# Annotated Walk-Through: An Antibody Fv Against a YolD-like Protein

The target was a YolD-like protein from the bacterial order Cytophagales, and the sequence shown may be only one domain of it. The binder was an antibody Fv, a heavy and a light variable domain that meet the target mainly through their loops (CDRs). Each mutant was compared with the baseline, meaning the best design so far. The structures, and the direction of every binding change, were predicted by computation; no measurement has confirmed them.

Target sequence: MKTVEKIEKEQIKQLKFCRKEVLADKDARKKRDFDLMRAQALGNLLKNKVSITFETADEKVYQVQTTIWAVGSEFVCLKSDISIPINSIIEIE

Starting design, heavy then light: VH: EVQLQQSGAELVRPGALVKLSCKASGFTDTNRSMHWVKQRPEQGLEWIGWINAYLGIIIYDPRFRGKASITADTSSNTAYLQLSSLTSEDAAVYYCATDVREGSPYLNYWGQGTTLTVSA VL: DIQMTQSPSSLFASLGGKVTITCKASQDVDKELAWFQHKPGKGPRLLIHYASRLQPGIPSRFSGSGSGRDYSFSISNLEPEDIATYYCLQSDAGITFGGGTKLEIK

Co-folded model of the target and the binder:
């Protein structure tokens, strides 16, 4: 069981990601994709923050509270120079 | 030294299309975003949008969708702003701006601006 | 999108005096707010980021404060070089500039 550490979005620049898919379950990956689309729509419409839980290359788990600027094909963009690979994301709340 | 060099002033006719450029030099990183900002004296500063070609992401302010097209050429470190169907409301100074990756605040570096004049 | 209401739209002040400019966001922007100085013929200059953090090389007579939706920017000991238009900018959700404040010094 991994401890989830809260982090500020500016600190994400310093983290390393290995591009490994962290969700083995196909249904979990589908739920993540749906949650990202929903979070982007809510962020664009209601400007709500979401909670993103993700894993870095050293297998540490972090959580950030933020708005989502954009969801690309491989990355979620939080700010112009801050992004998280989608395959590193465990959960969006 | 970090520098953003913008293309020269443009004089164009209504209904035409123009493509402005912004070349970045002196940066040490390869993952770089570029913002475009419109400035008219009576309207102040307006954010047009942003591109990061490394991430494959482009974002437009809704007011500029259909008007502006932002592209980039990573091999030449050049970003472009294309404006279509020009009207007198598009006459403005256009700036490119960026930030550096490590801990920099937003929009710390600006180009000199490109003046666009639209004349009948 | 987030709206930024900047007040006042223009100011006249005396040399050596103090001015205060405010920005109100339509929602909490979590201190993701910056202040810029813009002079004719030049690109804008970043003065303050994260509501209150002064950029290197900017004189301490510039200051910023605020949280949530309400932010303030002040210039004390006004000098002739401070004649400019000042803008706030939020970067919490997209980017939105305030309407600007034109400062003139008599």
């Amino acid at each position: 069981m991994k401890t989830v550490e809260k982090i500020e979005k500016e600190q994400i620049k310093q983290l390393k990601f290995c591009r490994k898919e962290v969700l083995a379950d196909k249904d979990a990956r589908k739920k993540r994709d749906f949650d990202l689309m929903r979070a982007q729509a809510l962020g664009n419409l209601l400007k709500n923050k979401v909670s993103i839980t993700f894993e870095t290359a050293d297998e540490k788990v972090y959580q950030v509270q933020t708005t989502i600027w954009a969801v690309g094909s491989e990355f979620v963009c939080l700010k112009s120079d801050i992004s998280i690979p989608i395959n590193s994301i465990i959960e969006i709340e | 030294e970090v520098q953003l060099q913008q293309s020269g002033a443009e004089l164009v006719r209504p209904g035409a299309l123009v493509k402005l450029s912004c070349k970045a030099s002196g940066f040490t990183d390869t993952n770089r975003s570029m913002h475009w900002v419109k400035q008219r004296p009576e309207q102040g500063l307006e954010w047009i949008g942003w591109i990061n070609a490394y991430l494959g992401i482009i974002i437009y302010d809704p007011r500029f969708r259909g008007k502006a097209s932002i592209t980039a050429d990573t091999s030449s470190n050049t970003a472009y702003l294309q404006l279509s169907s020009l009207t007198s409301e598009d006459a403005a100074v256009y700036y490119c701006a960026t930030d550096v990756r490590e801990g920099s605040p937003y929009l710390n570096y600006w180009g000199q601006g490109t003046t666009l004049t639209v004349s009948a | 999108d987030i709206q930024m209401t900047q007040s006042p739209s223009s100011l006249f002040a005396s040399l050596g005096g103090k001015v205060t400019i405010t920005c109100k966001a339509s929602q909490d922007v979590d201190k993701e707010l910056a202040w810029f100085q813009h002079k004719p013929g030049k690109g804008p200059r970043l003065l303050i980021h994260y509501a209150s953090r002064l950029q290197p090389g900017i004189p301490s007579r510039f200051s910023g404060s605020g949280s949530g939706r309400d932010y303030s920017f002040s210039i004390s000991n006004l000098e002739p070089e401070d004649i400019a238009t000042y803008y706030c900018l939020q970067s919490d959700a997209g980017i939105t500039f305030g309407g600007g404040t034109k400062l003139e010094i008599k």

Residues are numbered sequentially along each chain, so the numbers may differ from standard antibody schemes. The starting design could not be placed on the target with confidence. Its loops could be described, but not which target residues they touched. It served as the first baseline.

## 1. Light A93H

This substitution sat in the third light-chain loop. A93 is a small, nonpolar residue, and its target contacts were unknown because the baseline had no reliable placement. Histidine is larger and can form hydrogen bonds.

The effect of A93H on binding was predicted to be neutral, so the baseline stayed as it was. The mutant could not be placed reliably either, so the model did not show whether the new ring reached the target.

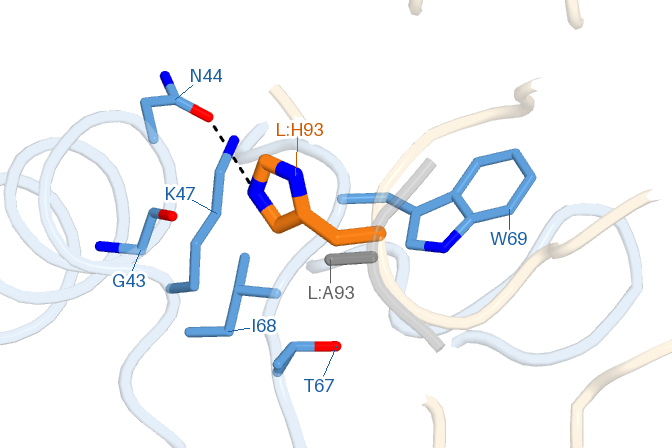
Light A93H, with the old side chain in gray, the new one in orange and target residues G43, N44, K47, T67, I68 and W69 in blue. Throughout, dashed lines are the polar contacts of just the one model drawn; only those that persist from model to model count as bonds in the text.

## 2. Heavy Y106S

Y106 lay in the third heavy-chain loop. Its large aromatic ring, which carries a hydroxyl, was exchanged for the short polar side chain of serine. What Y106 touched in the baseline was not known.

Once Y106S was made, the interaction with the target was predicted to be undermined, and the starting design remained the baseline. Losing a large aromatic side chain may have removed useful packing, either against the target or within the antibody. Without a dependable pose, the two could not be told apart.

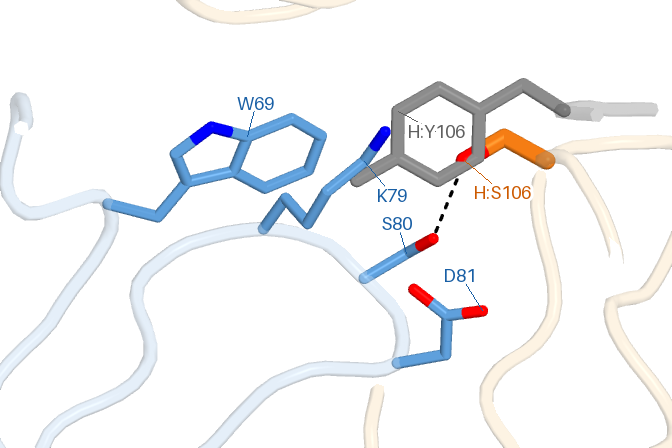
Heavy Y106S, shown with target residues W69, K79, S80 and D81.

## 3. Heavy I59L / light A93P / light I95G

I59 sat in the second heavy-chain loop; A93 and I95 were both in the third light-chain loop. None had a confirmed target contact. I59L kept a greasy side chain of similar size, A93P introduced a rigid residue, and I95G removed a side chain altogether.

With these three substitutions, the antibody was predicted to bind the target less strongly than the baseline, which was kept. Proline and glycine both alter how freely a loop can move, so a disturbed light-chain loop is one possible reason. The trial could not assign the loss to any single change.

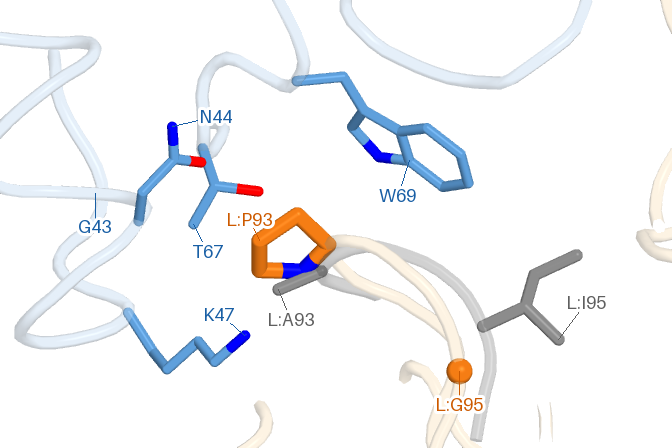
Light A93P and I95G, shown with target residues G43, N44, K47, T67 and W69.

## 4. Heavy W50H / light Q27E / light I95W

W50, in the second heavy-chain loop, gave up a large aromatic surface for a smaller, more polar ring. Q27, in the first light-chain loop, gained a negative charge, while I95 became a bulky tryptophan. The baseline contacts of all three were still unresolved.

This mutant was evaluated and predicted to bind more weakly than the baseline, so none of its substitutions was carried forward. The loss of W50's broad hydrophobic surface is a plausible contributor, but the three changes were never separated and no reliable pose was available.

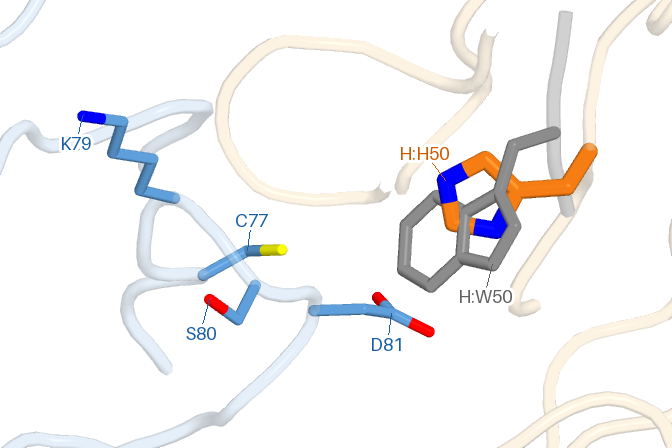
Heavy W50H, shown with target residues C77, K79, S80 and D81.

## 5. Heavy I59R / heavy Y106F / light I95F

Here I59 went from greasy to long and positively charged. Y106F kept the aromatic ring but dropped its hydroxyl, and I95F put a ring where isoleucine had been. Again, the baseline offered no trustworthy contacts for these positions.

The mutant looked like a worse binder than the baseline in the prediction, and the starting design was retained. A charge at position 59 could be costly if that side chain faces a nonpolar surface. That is only an inference, since the complex remained unresolved and the other two changes may have contributed.

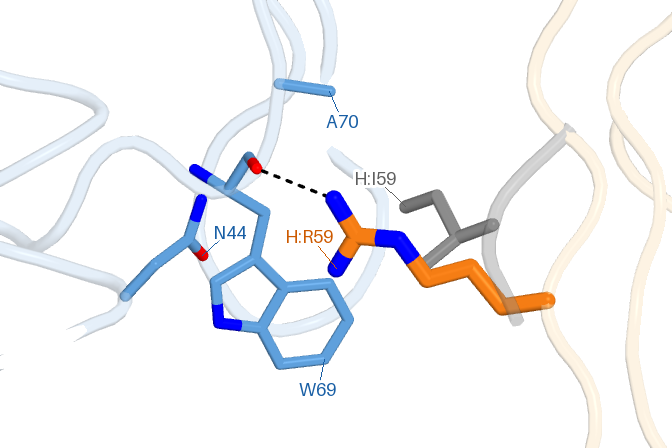
Heavy I59R, shown with target residues N44, W69 and A70.

## 6. Heavy L55H / light A93Y / light G94D

L55, near the tip of the second heavy-chain loop, was changed from greasy to polar. In the third light-chain loop, A93 became a large aromatic residue and its neighbor G94 gained both a side chain and a negative charge. None of the original residues had a known partner on the target.

This mutant was predicted to be a weaker binder than the baseline, which did not change. Added bulk at two adjacent light-chain positions may have crowded the loop, but the model gave no contacts with which to test that idea.

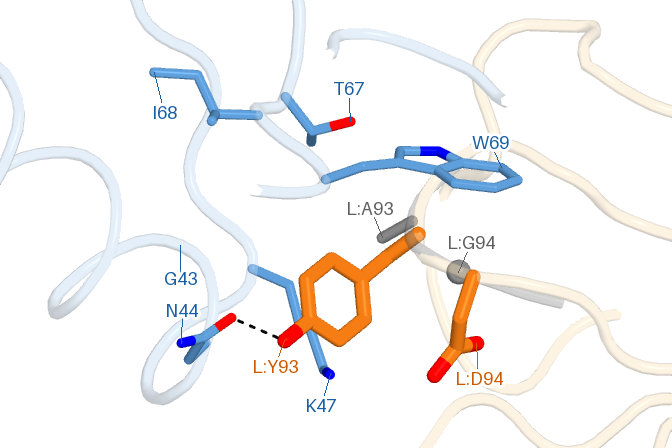
Light A93Y and G94D, shown with target residues G43, N44, K47, T67, I68 and W69.

## 7. Heavy D99S

D99 sat early in the third heavy-chain loop. Serine is smaller and uncharged, so the substitution removed a negative charge while leaving some capacity for hydrogen bonding. The partners of D99 in the baseline were unknown.

The effect of D99S on binding was predicted to be negative, and the starting design stayed in place. As a single change, it tied the loss to this position. The missing charge may have cost an attraction, though no confident pose existed to show one.

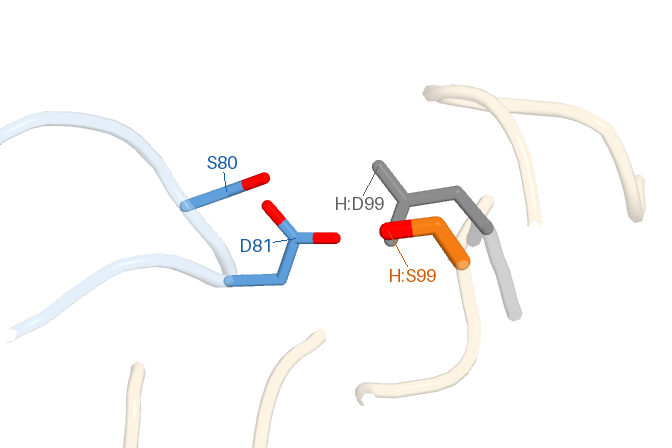
Heavy D99S, shown with target residues S80 and D81.

## 8. Heavy I57F / light Y50R / light A93H

I57, in the second heavy-chain loop, became a larger aromatic residue. Y50, in the second light-chain loop, exchanged its ring for a positive charge. A93H, already tried alone, was included again. The baseline contacts of all three were unresolved.

Once these substitutions were made, the interaction with the target was predicted to be strengthened, and the mutant became the new baseline. It could now be placed with confidence. Heavy F57 packed against target A70, G72, F75 and C77, light R50 formed a salt bridge with E8, and light H93 lay against G43 and K47 while hydrogen-bonding to the backbone of G43 and I68. The added aromatic surface and opposite charge plausibly helped, but the credit belongs to the trio.

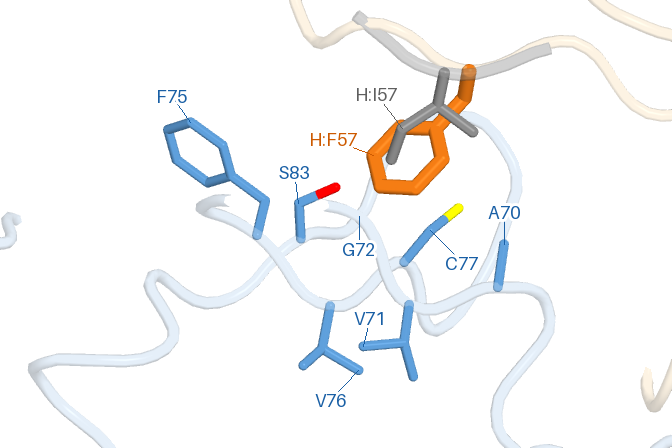
Heavy I57F, shown with target residues A70, V71, G72, F75, V76, C77 and S83.

## 9. Heavy L55E

In the new baseline, heavy L55 packed against the target's F75. Glutamate is similar in length but carries a negative charge.

With L55E, the antibody was predicted to bind the target more strongly, and the substitution was carried forward. E55 kept the contact with F75 and added a hydrogen bond to S83, which likely explains at least part of the gain. Elsewhere, the backbone of light S91 gained a hydrogen bond to W69, while light D92 lost its salt bridge with K49.

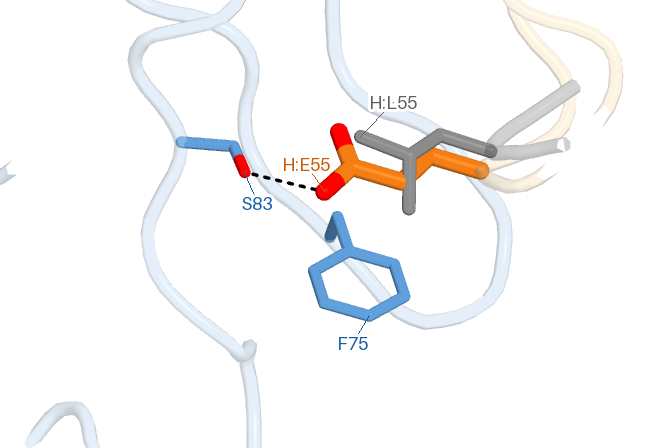
Heavy L55E, shown with target residues F75 and S83.

## 10. Heavy H35R / heavy E55M / heavy F57W

H35, in the first heavy-chain loop, made only marginal contact with the target's S80. E55 packed on F75 and hydrogen-bonded to S83, while F57 covered A70, G72, F75, V76 and C77. The substitutions brought in a longer charged residue, an uncharged flexible one and a larger aromatic ring, respectively.

This mutant was evaluated and predicted to bind far more weakly than the baseline, which was kept. The confident placement disappeared, so no replacement contacts could be read. M55 could not replace glutamate's charge, and the bulk added at 35 and 57 may have fitted poorly; the trial did not say which mattered most.

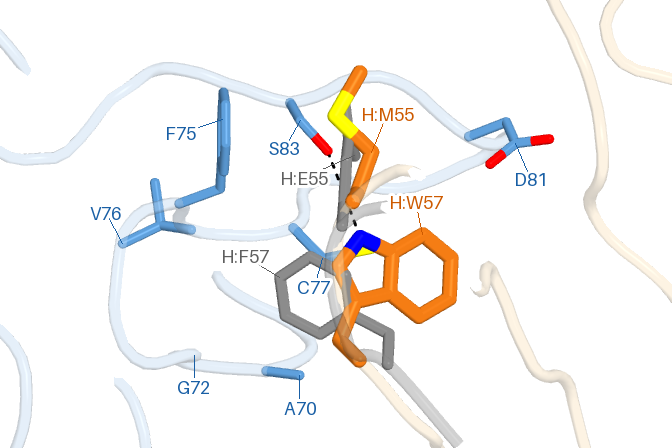
Heavy F57W and E55M, shown with target residues A70, G72, F75, V76, C77, D81 and S83.

## 11. Heavy E55T / light D30E / light R50F

E55 still packed on F75 and hydrogen-bonded to S83. Light D30, in the first light-chain loop, packed against K49 and formed a salt bridge with it, and light R50 paired with the negatively charged E10. Threonine shortened the first side chain, D30E preserved charge, and R50F removed it.

The mutant looked like a far worse binder than the baseline in the prediction, and nothing was carried forward. T55 kept F75 but lost S83, E30 retained both contacts with K49, and F50 merely packed on E10. New contacts, including a salt bridge from light D92 to K9, did not offset the change. Losing R50's opposite charge and E55's hydrogen bond is a reasonable joint explanation.

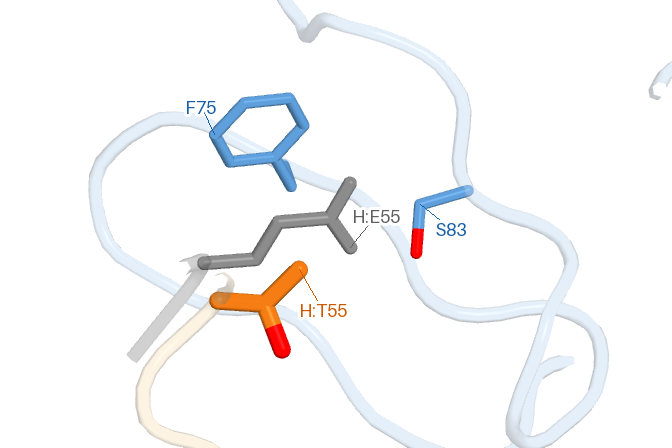
Heavy E55T, shown with target residues F75 and S83.

## 12. Heavy F57V / heavy D99E / heavy R101D

F57 spanned A70, G72, F75, V76 and C77. D99 hydrogen-bonded to S80 but sat near the like-charged D81, and R101 only grazed K13. The changes shortened a hydrophobic side chain, lengthened an acidic one and reversed a charge.

This mutant was predicted to be far weaker than the baseline, so the baseline held. V57 kept only A70. E99 retained its hydrogen bond to S80, and D101 gained a salt bridge with K13, yet heavy S33 lost its hydrogen bond to D81. The shrunken hydrophobic contact at 57 is a likely contributor, not an isolated cause.

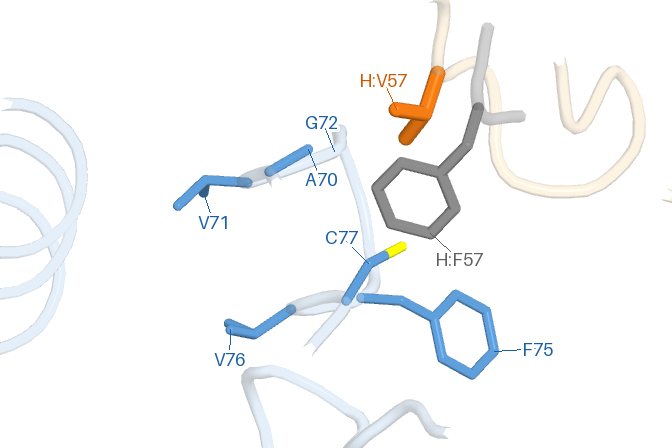
Heavy F57V, shown with target residues A70, V71, G72, F75, V76 and C77.

## 13. Light S91D

S91, in the third light-chain loop, hydrogen-bonded to W69 through its backbone and to K79. Aspartate brought a negative charge close to that lysine.

The effect of S91D on binding was predicted to be positive, and the mutant became the baseline. D91 kept the backbone hydrogen bond to W69, packed on K79 and formed a salt bridge with it. Pairing opposite charges probably favored the change. Nearby, light H93 exchanged its hydrogen bond to N44 for one to the backbone of I68.

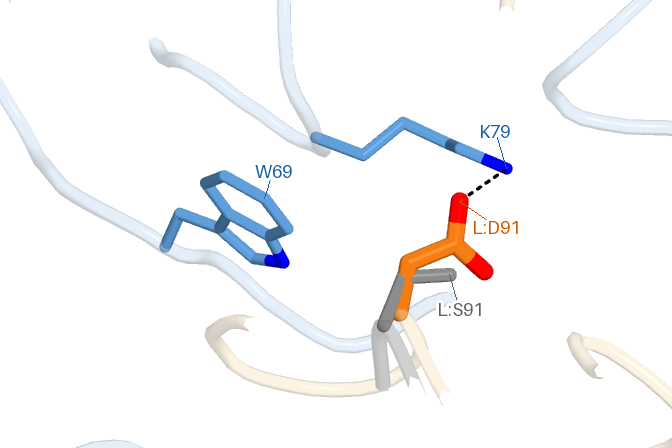
Light S91D, shown with target residues W69 and K79.

## 14. Light Q27N / light G94Q / light I95M

Q27 packed on K47, G94 came only marginally close to W69, and I95 packed against W69. The substitutions shortened a polar side chain, added one where there had been none, and replaced a branched greasy residue with a flexible one.

Once all three were made, the interaction was predicted to be strengthened, and they were carried forward together. The direct contacts hardly changed: N27 still met K47, Q94 remained marginal and M95 still packed on W69. Light I2 gained packing on K47 and H93 regained N44, while D91 no longer packed on K79. These small shifts do not clearly explain the improvement.

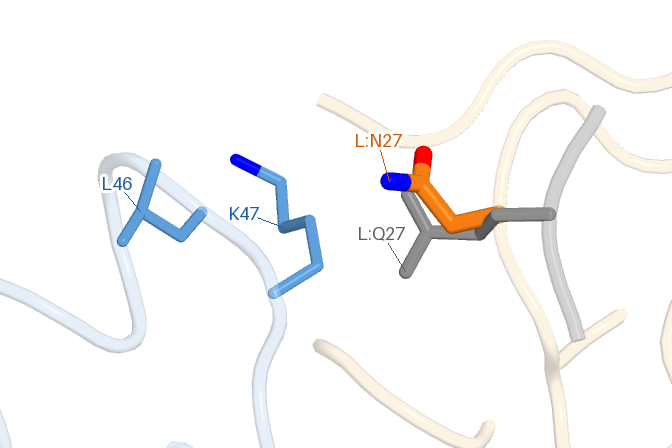
Light Q27N, shown with target residues L46 and K47.

## 15. Heavy G103S

G103, in the third heavy-chain loop, came only marginally near K13. Serine added a small polar side chain.

With G103S, the antibody was predicted to bind about as strongly as the baseline, which was left unchanged. S103 had no steady contact with the target, consistent with a position at the edge of the interface.

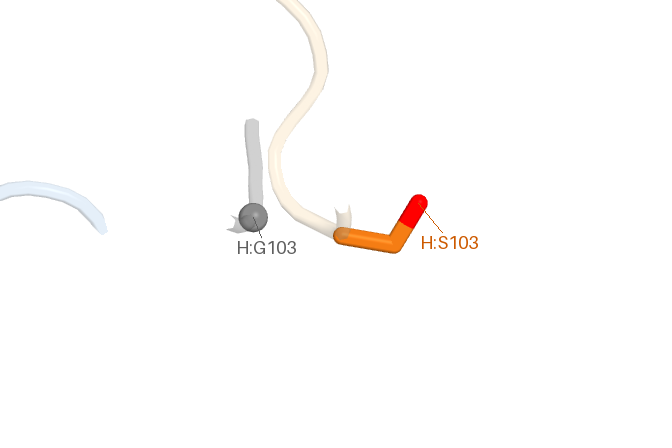
Heavy G103S, where no target residue lies close enough to be drawn.

## The final design

The overall best was the mutant from trial 14, predicted to bind far more strongly than the starting design. It combined heavy L55E and I57F with light Q27N, Y50R, S91D, A93H, G94Q and I95M.

Final design, heavy then light: VH: EVQLQQSGAELVRPGALVKLSCKASGFTDTNRSMHWVKQRPEQGLEWIGWINAYEGFIIYDPRFRGKASITADTSSNTAYLQLSSLTSEDAAVYYCATDVREGSPYLNYWGQGTTLTVSA VL: DIQMTQSPSSLFASLGGKVTITCKASNDVDKELAWFQHKPGKGPRLLIHRASRLQPGIPSRFSGSGSGRDYSFSISNLEPEDIATYYCLQDDHQMTFGGGTKLEIK

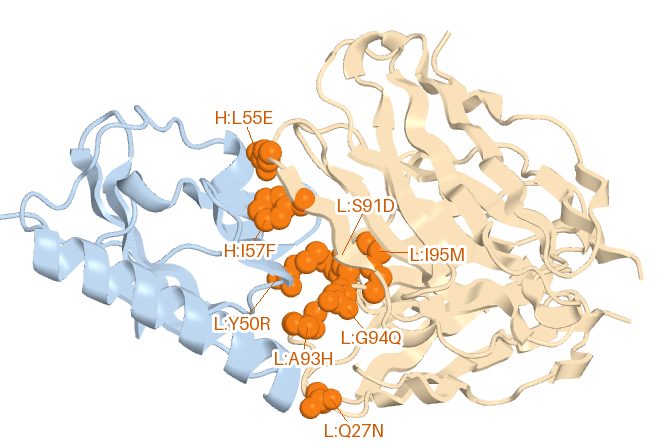
The whole final complex, with the target in pale blue, the binder in pale orange and side chains that differ from the start as orange spheres.

## What this target wants from a binder

The predictions favored a greasy center ringed by matched charges. On the heavy chain, F57 covered A70, G72, F75 and C77, with W50 and I59 extending the hydrophobic contact. Phenylalanine looked best at 57, although valine and tryptophan were tested only alongside other changes. The same caution applies to the losing substitutions at 50 and 59.

Heavy position 55 favored glutamate, which met both F75 and S83; its gain over leucine was isolated. Heavy D99 was also worth keeping: serine alone was predicted to be worse, and the final model paired D99 with K13, despite nearby D81. Y106 deserved similar caution, although the final contacts did not explain its importance.

On the light chain, acidic residues suited the target's lysines: D30 met K49, E32 met K9 and K79, D91 met K79, and D92 met K9. Only the benefit of D91 was isolated. Position 50 called for a positive charge opposite E10, though its support came from combined changes. H93 was neutral alone in the starting design but made several contacts later, and M95 offered flexible packing on W69.

The predictions advise against giving up charge pairs, trimming the hydrophobic center or adding bulk there without testing it alone. Whether the final design truly binds remains unknown.